Researcher: The target is bacterial deoxyribose-phosphate aldolase.

Target sequence: MCGRFPWRNSSIDVKVYETVQAIKDGAQEIDMVINIGKAMQKDWAYLKEEIKALADACHERGASLKVIFETDYITEEASIVKLCQICTEVEADYVKTSTGFGFVKGDDGRFSYEGATDQVLKLMKASVGPNVKIKASGGIRSLKRLLEVKEIGCHRAGATATIDMLEEAMAQLAD

Starting binder sequence: QFDLDLGAEVKSITEDSITFTVKSGDKSKDYTKPRISEDVWKLSDNFDIVLIKNGPNPDRIELRER

In silico complex, binder last:
């Protein structure tokens, strides 16, 4: 089970309190969104403290932590690599691309809504340590795309199922 | 092991089955699938459905590749 809070702009203490409360309420997995403002300022010390505090709170209580980078906003590859390194150092359980609500500004300056692009996922896979898993989220709208993200090495995918997508998954009975 | 989060709405859970709704635009469709174990149901030969408890939020289901 996961919770999609604390809210991304909250202080570390608030995020910890909400994390502890969610676990008391039965959550087994906690989703956190990094402080995007701090990430844009490249305040890596703050981000490490934030992620470590939540990882410790989760692990002390038998829960796992998934750290959402919001790669729709944090588009610099160096920043994504740094976040992956931080998550590895503090032993976060999952890193995740986005919530699926933003636009991604590419290196060429164009905005797009691609979410979990191959380039971002491959970069994350290359940048996390062996114990950090990857959840692809955003822009996954077909079974074919789902299988592609699996091939890159992602361990989970988040998508709102469509009738067509579910029917296709059920139809794969022949093998 | 690869898992897919579903945005589907759980409609009911009985001793033997789960019923959930999937919406696509203005269309919706209900599915009823048989239970395999406490929090697991069979979607197909290749996928299971797993209930994920979500703390203060509504519970979710995921597809798990078998």
């Amino acid at each position: 089970m996961c919770g999609r809070f604390p809210w991304r702009n909250s202080s570390i203490d608030v995020k910890v309190y909400e994390t502890v409360q969610a676990i008391k309420d039965g959550a087994q997995e906690i989703d956190m969104v990094i402080n995007i403002g701090k990430a844009m300022q490249k305040d890596w010390a703050y981000l490490k403290e934030e992620i470590k505090a939540l990882a410790d709170a989760c692990h002390e209580r038998g829960a796992s932590l998934k750290v959402i980078f919001e790669t729709d906003y944090i588009t610099e590859e160096a920043s994504i690599v740094k976040l992956c390194q931080i998550c590895t150092e503090v032993e976060a359980d999952y890193v995740k691309t986005s919530t699926g609500f933003g636009f991604v500004k590419g290196d060429d300056g164009r905005f797009s809504y691609e979410g979990a692009t191959d380039q971002v996922l491959k970069l994350m896979k290359a940048s996390v340590g062996p114990n950090v898993k990857i959840k692809a989220s955003g822009g996954i709208r077909s079974l074919k795309r789902l299988l592609e993200v699996k091939e890159i090495g992602c361990h989970r995918a988040g998508a709102t199922a469509t009738i067509d997508m579910l029917e296709e998954a059920m139809a794969q009975l022949a093998d | 092991q690869f898992d897919l989060d579903l945005g589907a709405e759980v409609k009911s859970i009985t001793e033997d089955s789960i019923t959930f709704t999937v919406k696509s635009g203005d269309k919706s469709k209900d599915y009823t699938k048989p239970r395999i174990s406490e929090d697991v149901w069979k979607l197909s030969d290749n996928f299971d459905i797993v209930l994920i408890k979500n703390g203060p939020n509504p519970d979710r289901i995921e597809l798990r590749e078998r």

Modeller: All structures and outcomes here are computed predictions, not measurements.

Researcher: The first round is binder edit K53N. Which way does binding move?

Modeller: Neither way, as predicted. The loop lysine only grazes the target's G26, and asparagine rests against it, while the binder's L4 loses contact with target A157. The starting design remains the running best.

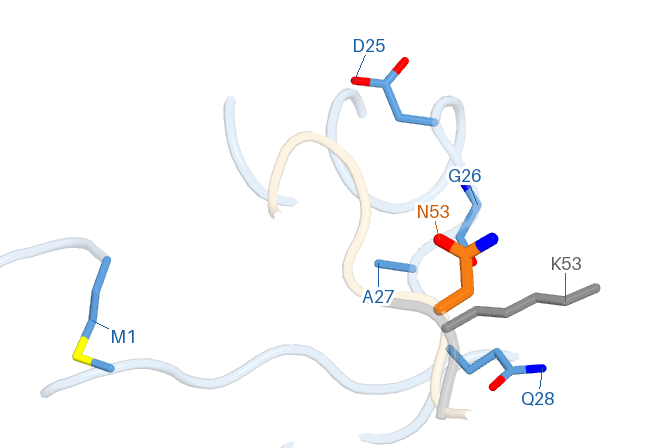
K53N near target D25, G26 and Q28, with the old side chain gray, the new one orange and target residues blue. Dashes in these pictures mark polar contacts in a single prediction; some don't hold up in repeat predictions, and the text doesn't count them.

Researcher: Is E62R positive, negative or null for affinity?

Modeller: Positive, the prediction says. This strand glutamate forms a salt bridge with target R156. Arginine pairs with target E29 instead and lies against R156 despite their like charges, while the binder's D3 takes over the bridge to R156. Engaging both target charges may explain the gain. E62R is carried forward.

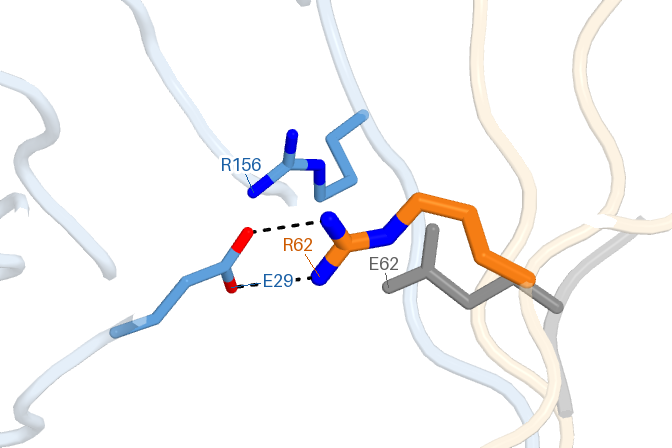
E62R beside target E29 and R156.

Researcher: Does L4F with R62G reduce binding?

Modeller: Yes, predicted binding falls, so both are dropped. In the first strand, phenylalanine keeps leucine's contacts with target L146 and A157 and adds K150, H155 and R156. Glycine gives up arginine's contacts. The pose shifts, and binder D3 loses its salt bridge and its backbone hydrogen bond to target A157. Either edit could be responsible.

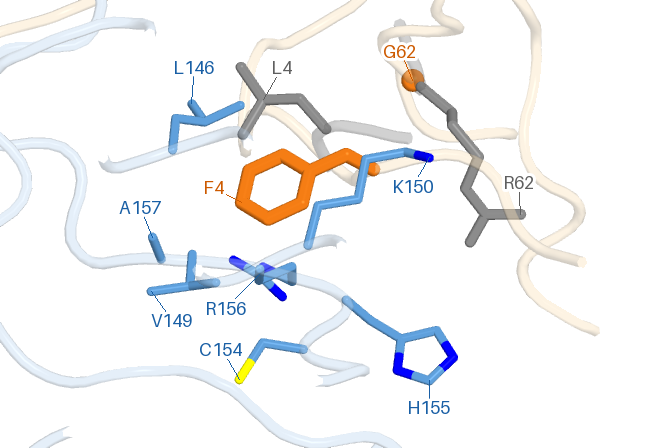
L4F and R62G with target L146, K150 and R156, the old binder laid onto the new pose.

Researcher: What direction does binding take with D3Q and N46H?

Modeller: No change is predicted, and neither is kept. Glutamine preserves the backbone hydrogen bonds to target H155 and A157, and replaces the salt bridge to R156 with a hydrogen bond. Histidine loses the loop asparagine's hydrogen bond to the backbone of target L173.

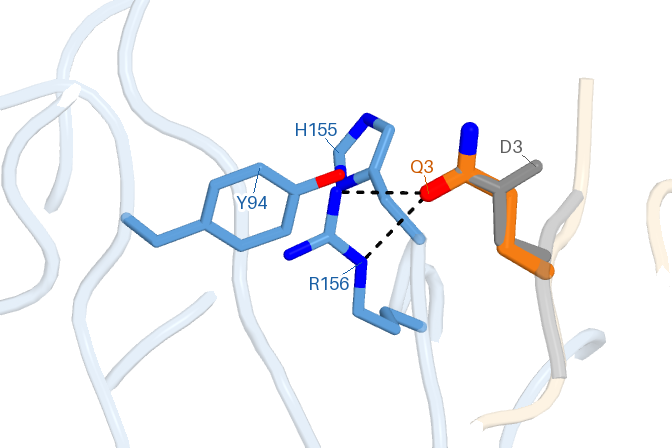
D3Q near target Y94, H155 and R156.

Researcher: How do D3E and P56K rate for affinity?

Modeller: Positive in the model, and both join the running best. Glutamate makes the same backbone bonds and salt bridge to target R156 as aspartate, and the loop lysine touches target D25 as proline does. A positive charge near D25 might help, but the contacts don't explain the gain.

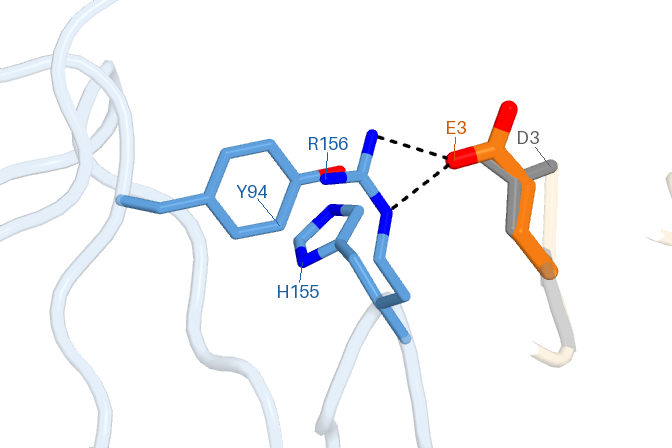
D3E near target Y94, H155 and R156.

Researcher: Does L43F weaken binding?

Modeller: No, predicted binding holds. This strand leucine touches M170 on a target helix, and the larger ring also reaches L166. Binder K27 gains a salt bridge with target D164. The added contacts bring no clear benefit, so the running best stands.

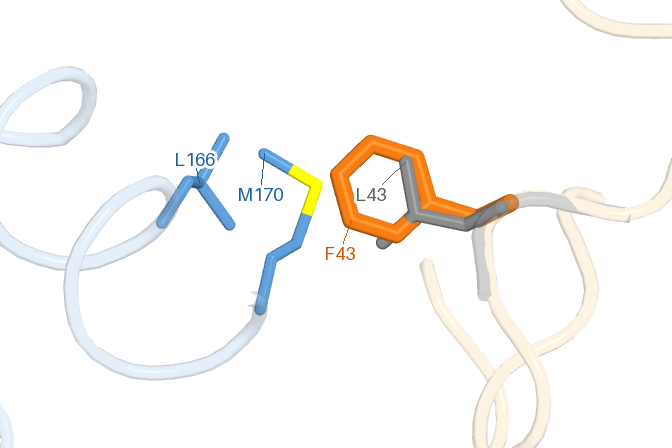
L43F beside target L166 and M170.

Researcher: Which way does binding go with E3P and E65K?

Modeller: It is predicted to deteriorate sharply, and both are discarded. Proline has no backbone NH to donate, which fits the lost hydrogen bond to target H155, and the salt bridge to R156 goes too. In the last strand, lysine trades a bridge with target K150 for one with D175. Broken backbone pairing is a plausible cause, though the edits aren't separated.

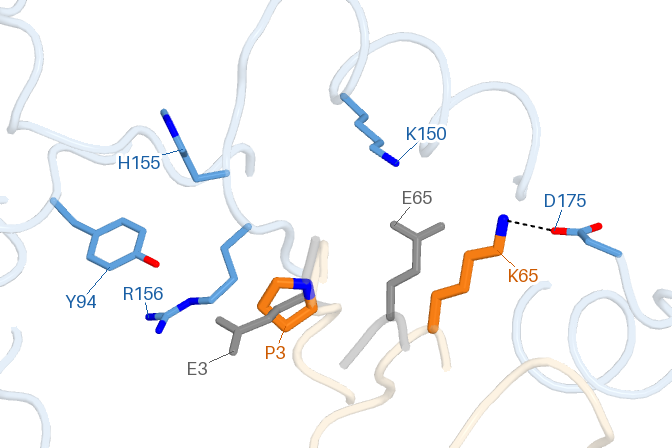
E3P and E65K with target K150, H155, R156 and D175.

Researcher: Rate L43F, F47W and E65W together for affinity.

Modeller: Positive, by the prediction, and all three are kept. F43 again spans target L166 and M170. W47 reaches target L146 from a strand position that had no stable contact. W65 exchanges the salt bridge for packing against target L147 and K150. Large rings seem to suit these mostly nonpolar helix surfaces. Since L43F alone is neutral, the gain probably needs at least one tryptophan.

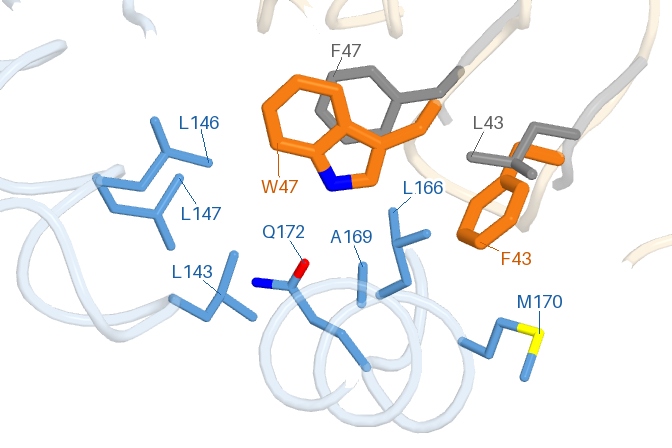
L43F and F47W among target L143, L146, L166 and M170.

Researcher: Do E3Y and V22A reduce binding?

Modeller: No, they increase predicted binding, and both carry forward. Tyrosine keeps the backbone bonds and lies against target R156, whose salt bridge passes to binder D5. Alanine largely withdraws from valine's contacts with target T162, I163 and L166, while binder L4 gains target M165 and binder L6 gains target T162. The smaller side chain may let its neighbours settle, but neither edit can take sole credit.

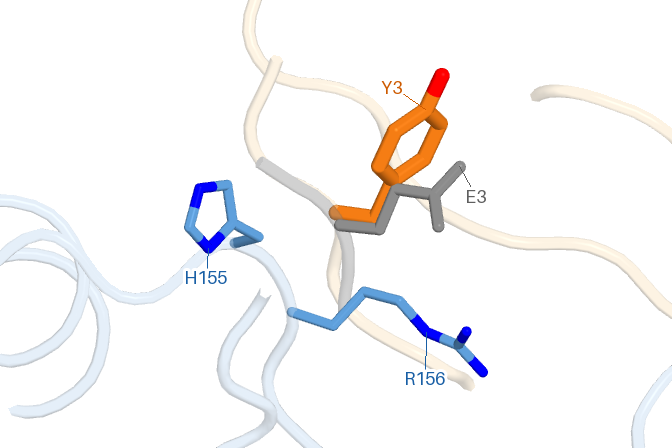
E3Y beside target H155 and R156.

Researcher: How does binding change with F20H, K27Q and R62T?

Modeller: It deteriorates greatly in the model, so none is kept. The strand phenylalanine sits against target L166, which the more polar histidine hardly reaches. Position 27 only brushes target I163 either way. Threonine makes no lasting contact, although R62 by now merely sits near target R156. Lost nonpolar cover on L166 is a reasonable suspect, without proof.

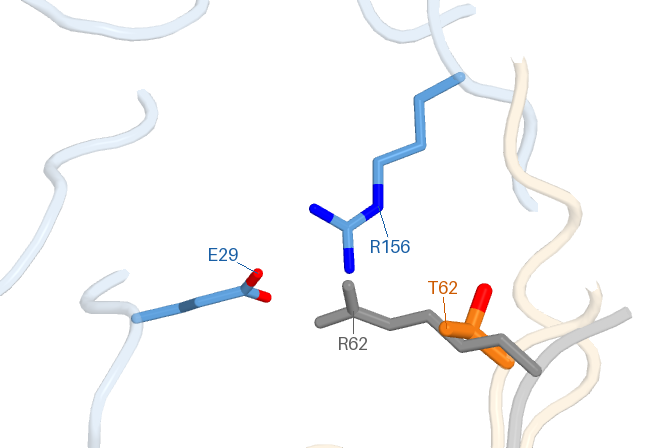
R62T near target E29 and R156.

Researcher: Are L6F, N46F and K56R positive, negative or null?

Modeller: Null for predicted affinity, leaving the running best unchanged. All lie in binder loops. F6 adds target L166 to its T162 contact, and R56 stays against target D25. F46 replaces asparagine's hydrogen bonds to the target's tail with packing on Q172, L173 and A174. Gains and losses may cancel.

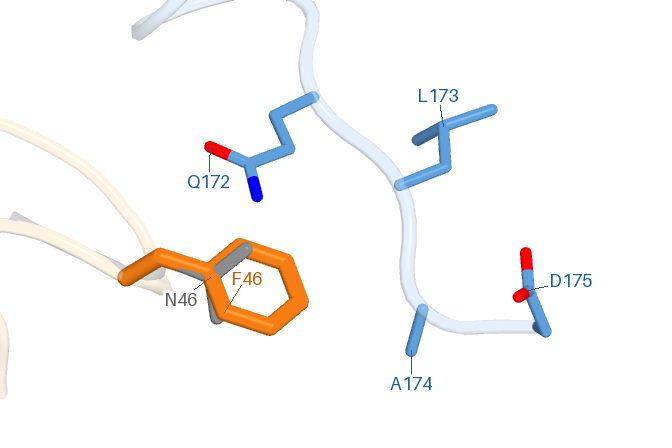
N46F beside target Q172, L173, A174 and D175.

Researcher: Does L6K reduce binding?

Modeller: Yes, modelled binding drops, and leucine stays. Lysine touches target A161 instead of T162. Binder L4 loses target M165, binder S24 loses target A161, and binder K23 loses its backbone bond to target T162. The last two losses also occur in the neutral previous round, so a charge near nonpolar surface, or the lost M165 contact, seems a likelier cause.

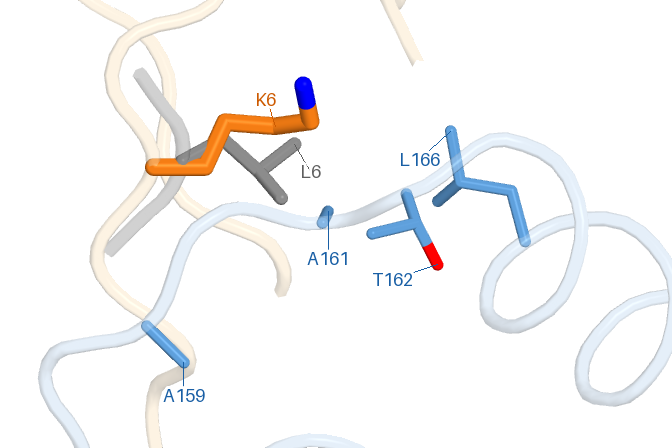
L6K near target A159, A161, T162 and L166.

Researcher: Which direction for L4I with S24M?

Modeller: Predicted binding stays level, and neither is adopted. Isoleucine keeps target L146 and M165 but loses A157. Methionine gives up serine's hydrogen bonds to the backbone of target T162 and I163 and adds contact with D164. New packing by binder F43 and W47 on target A169 may compensate.

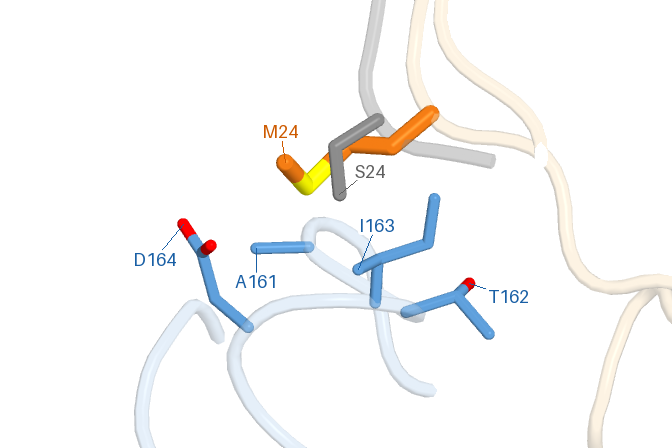
S24M beside target A161, T162, I163 and D164.

Researcher: How do Y3D, Y31L and W65K rate?

Modeller: Strongly negative for predicted affinity, so all are dropped. Aspartate keeps the backbone bonds and takes the bridge to target R156 from binder D5. The strand tyrosine at 31 covers target L166 and M170 and hydrogen-bonds to E167, whereas leucine touches only I163. Lysine loses tryptophan's hold on target L147 and K150, and the pose shifts. Removing rings from both helix surfaces probably contributes.

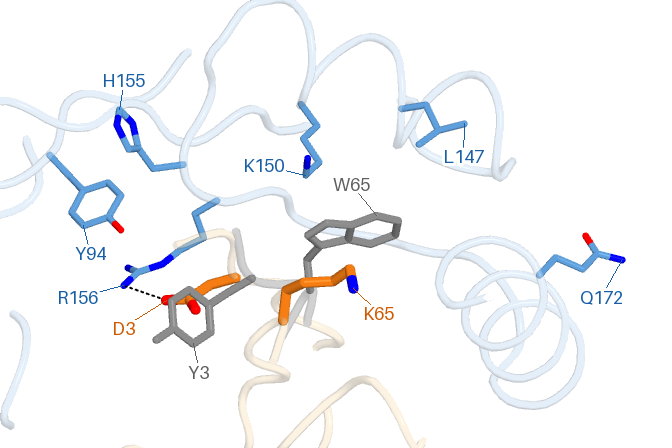
Y3D and W65K with target L147, K150, H155 and R156.

Researcher: Do S24Y and Y31I reduce binding?

Modeller: Yes, by a large predicted margin, and neither is kept. Y24 touches target I163 but lacks serine's hydrogen bonds. I31 scarcely reaches target L166 and loses M170 and E167, and binder F20 also comes off L166. Serine's bonds vanish without net cost in the S24M round, which points toward Y31, though tyrosine's bulk at 24 could also hurt.

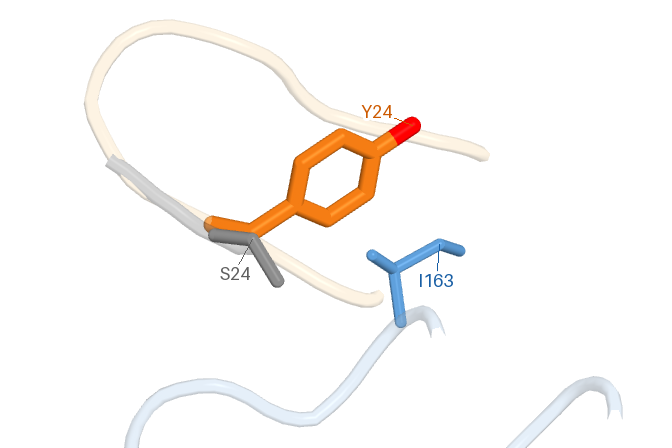
S24Y near target I163, the old binder laid onto the new pose.

Researcher: Which way does binding move with K23A and K29R?

Modeller: No shift is predicted, so the running best stands. Both are strand positions. A23 loses the backbone bond to target T162, and R29 keeps target I163 but loses the salt bridge with E167. Those polar contacts appear dispensable here.

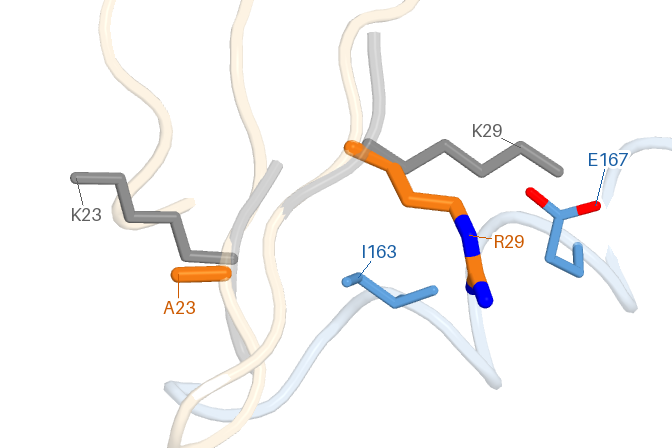
K23A and K29R near target I163 and E167.

Researcher: Which design is best overall?

Modeller: The one carrying D3Y, V22A, L43F, F47W, P56K, E62R and E65W relative to the start. It is predicted to bind far better, with a confidently modelled interface.

Final binder sequence: QFYLDLGAEVKSITEDSITFTAKSGDKSKDYTKPRISEDVWKFSDNWDIVLIKNGKNPDRIRLRWR

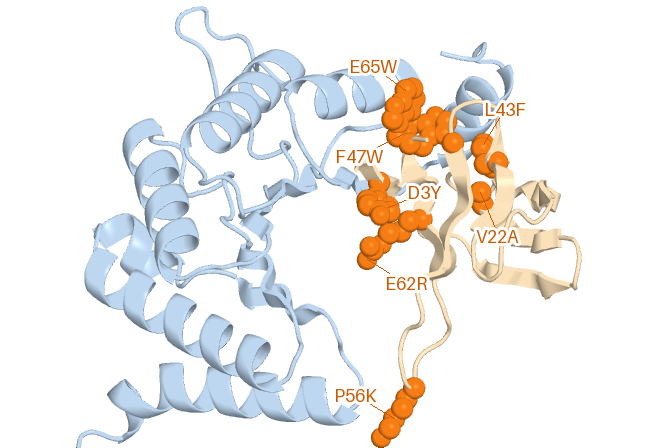
The whole final complex, with the target pale blue, the binder pale orange and side chains that differ from the start as orange spheres.

Researcher: What does this target want from a binder?

Modeller: The predictions favor a first strand that pairs its backbone with target H155 and A157. Binder F2 and L4 supply nonpolar packing around target L146, and binder D5 supplies a negative charge for target K135 and R156. Position 3 accepts several side chains, with tyrosine in the best design, and arginine is preferred to glutamate at 62.

They also favor aromatic cover on the target's helices: binder F20, Y31 and F43 over the target's L166 and M170 patch, and binder W47 and W65 over target L146, L147 and K150. A small alanine at 22 and lysine at 56 accompany gains.

They disfavor lysine at binder position 6. Proline at 3, glycine or threonine at 62, lysine at 65, bulky rings at 4 or 24, and replacing F20 or Y31 also look best avoided, though that evidence comes from combined edits, so each one's share is uncertain.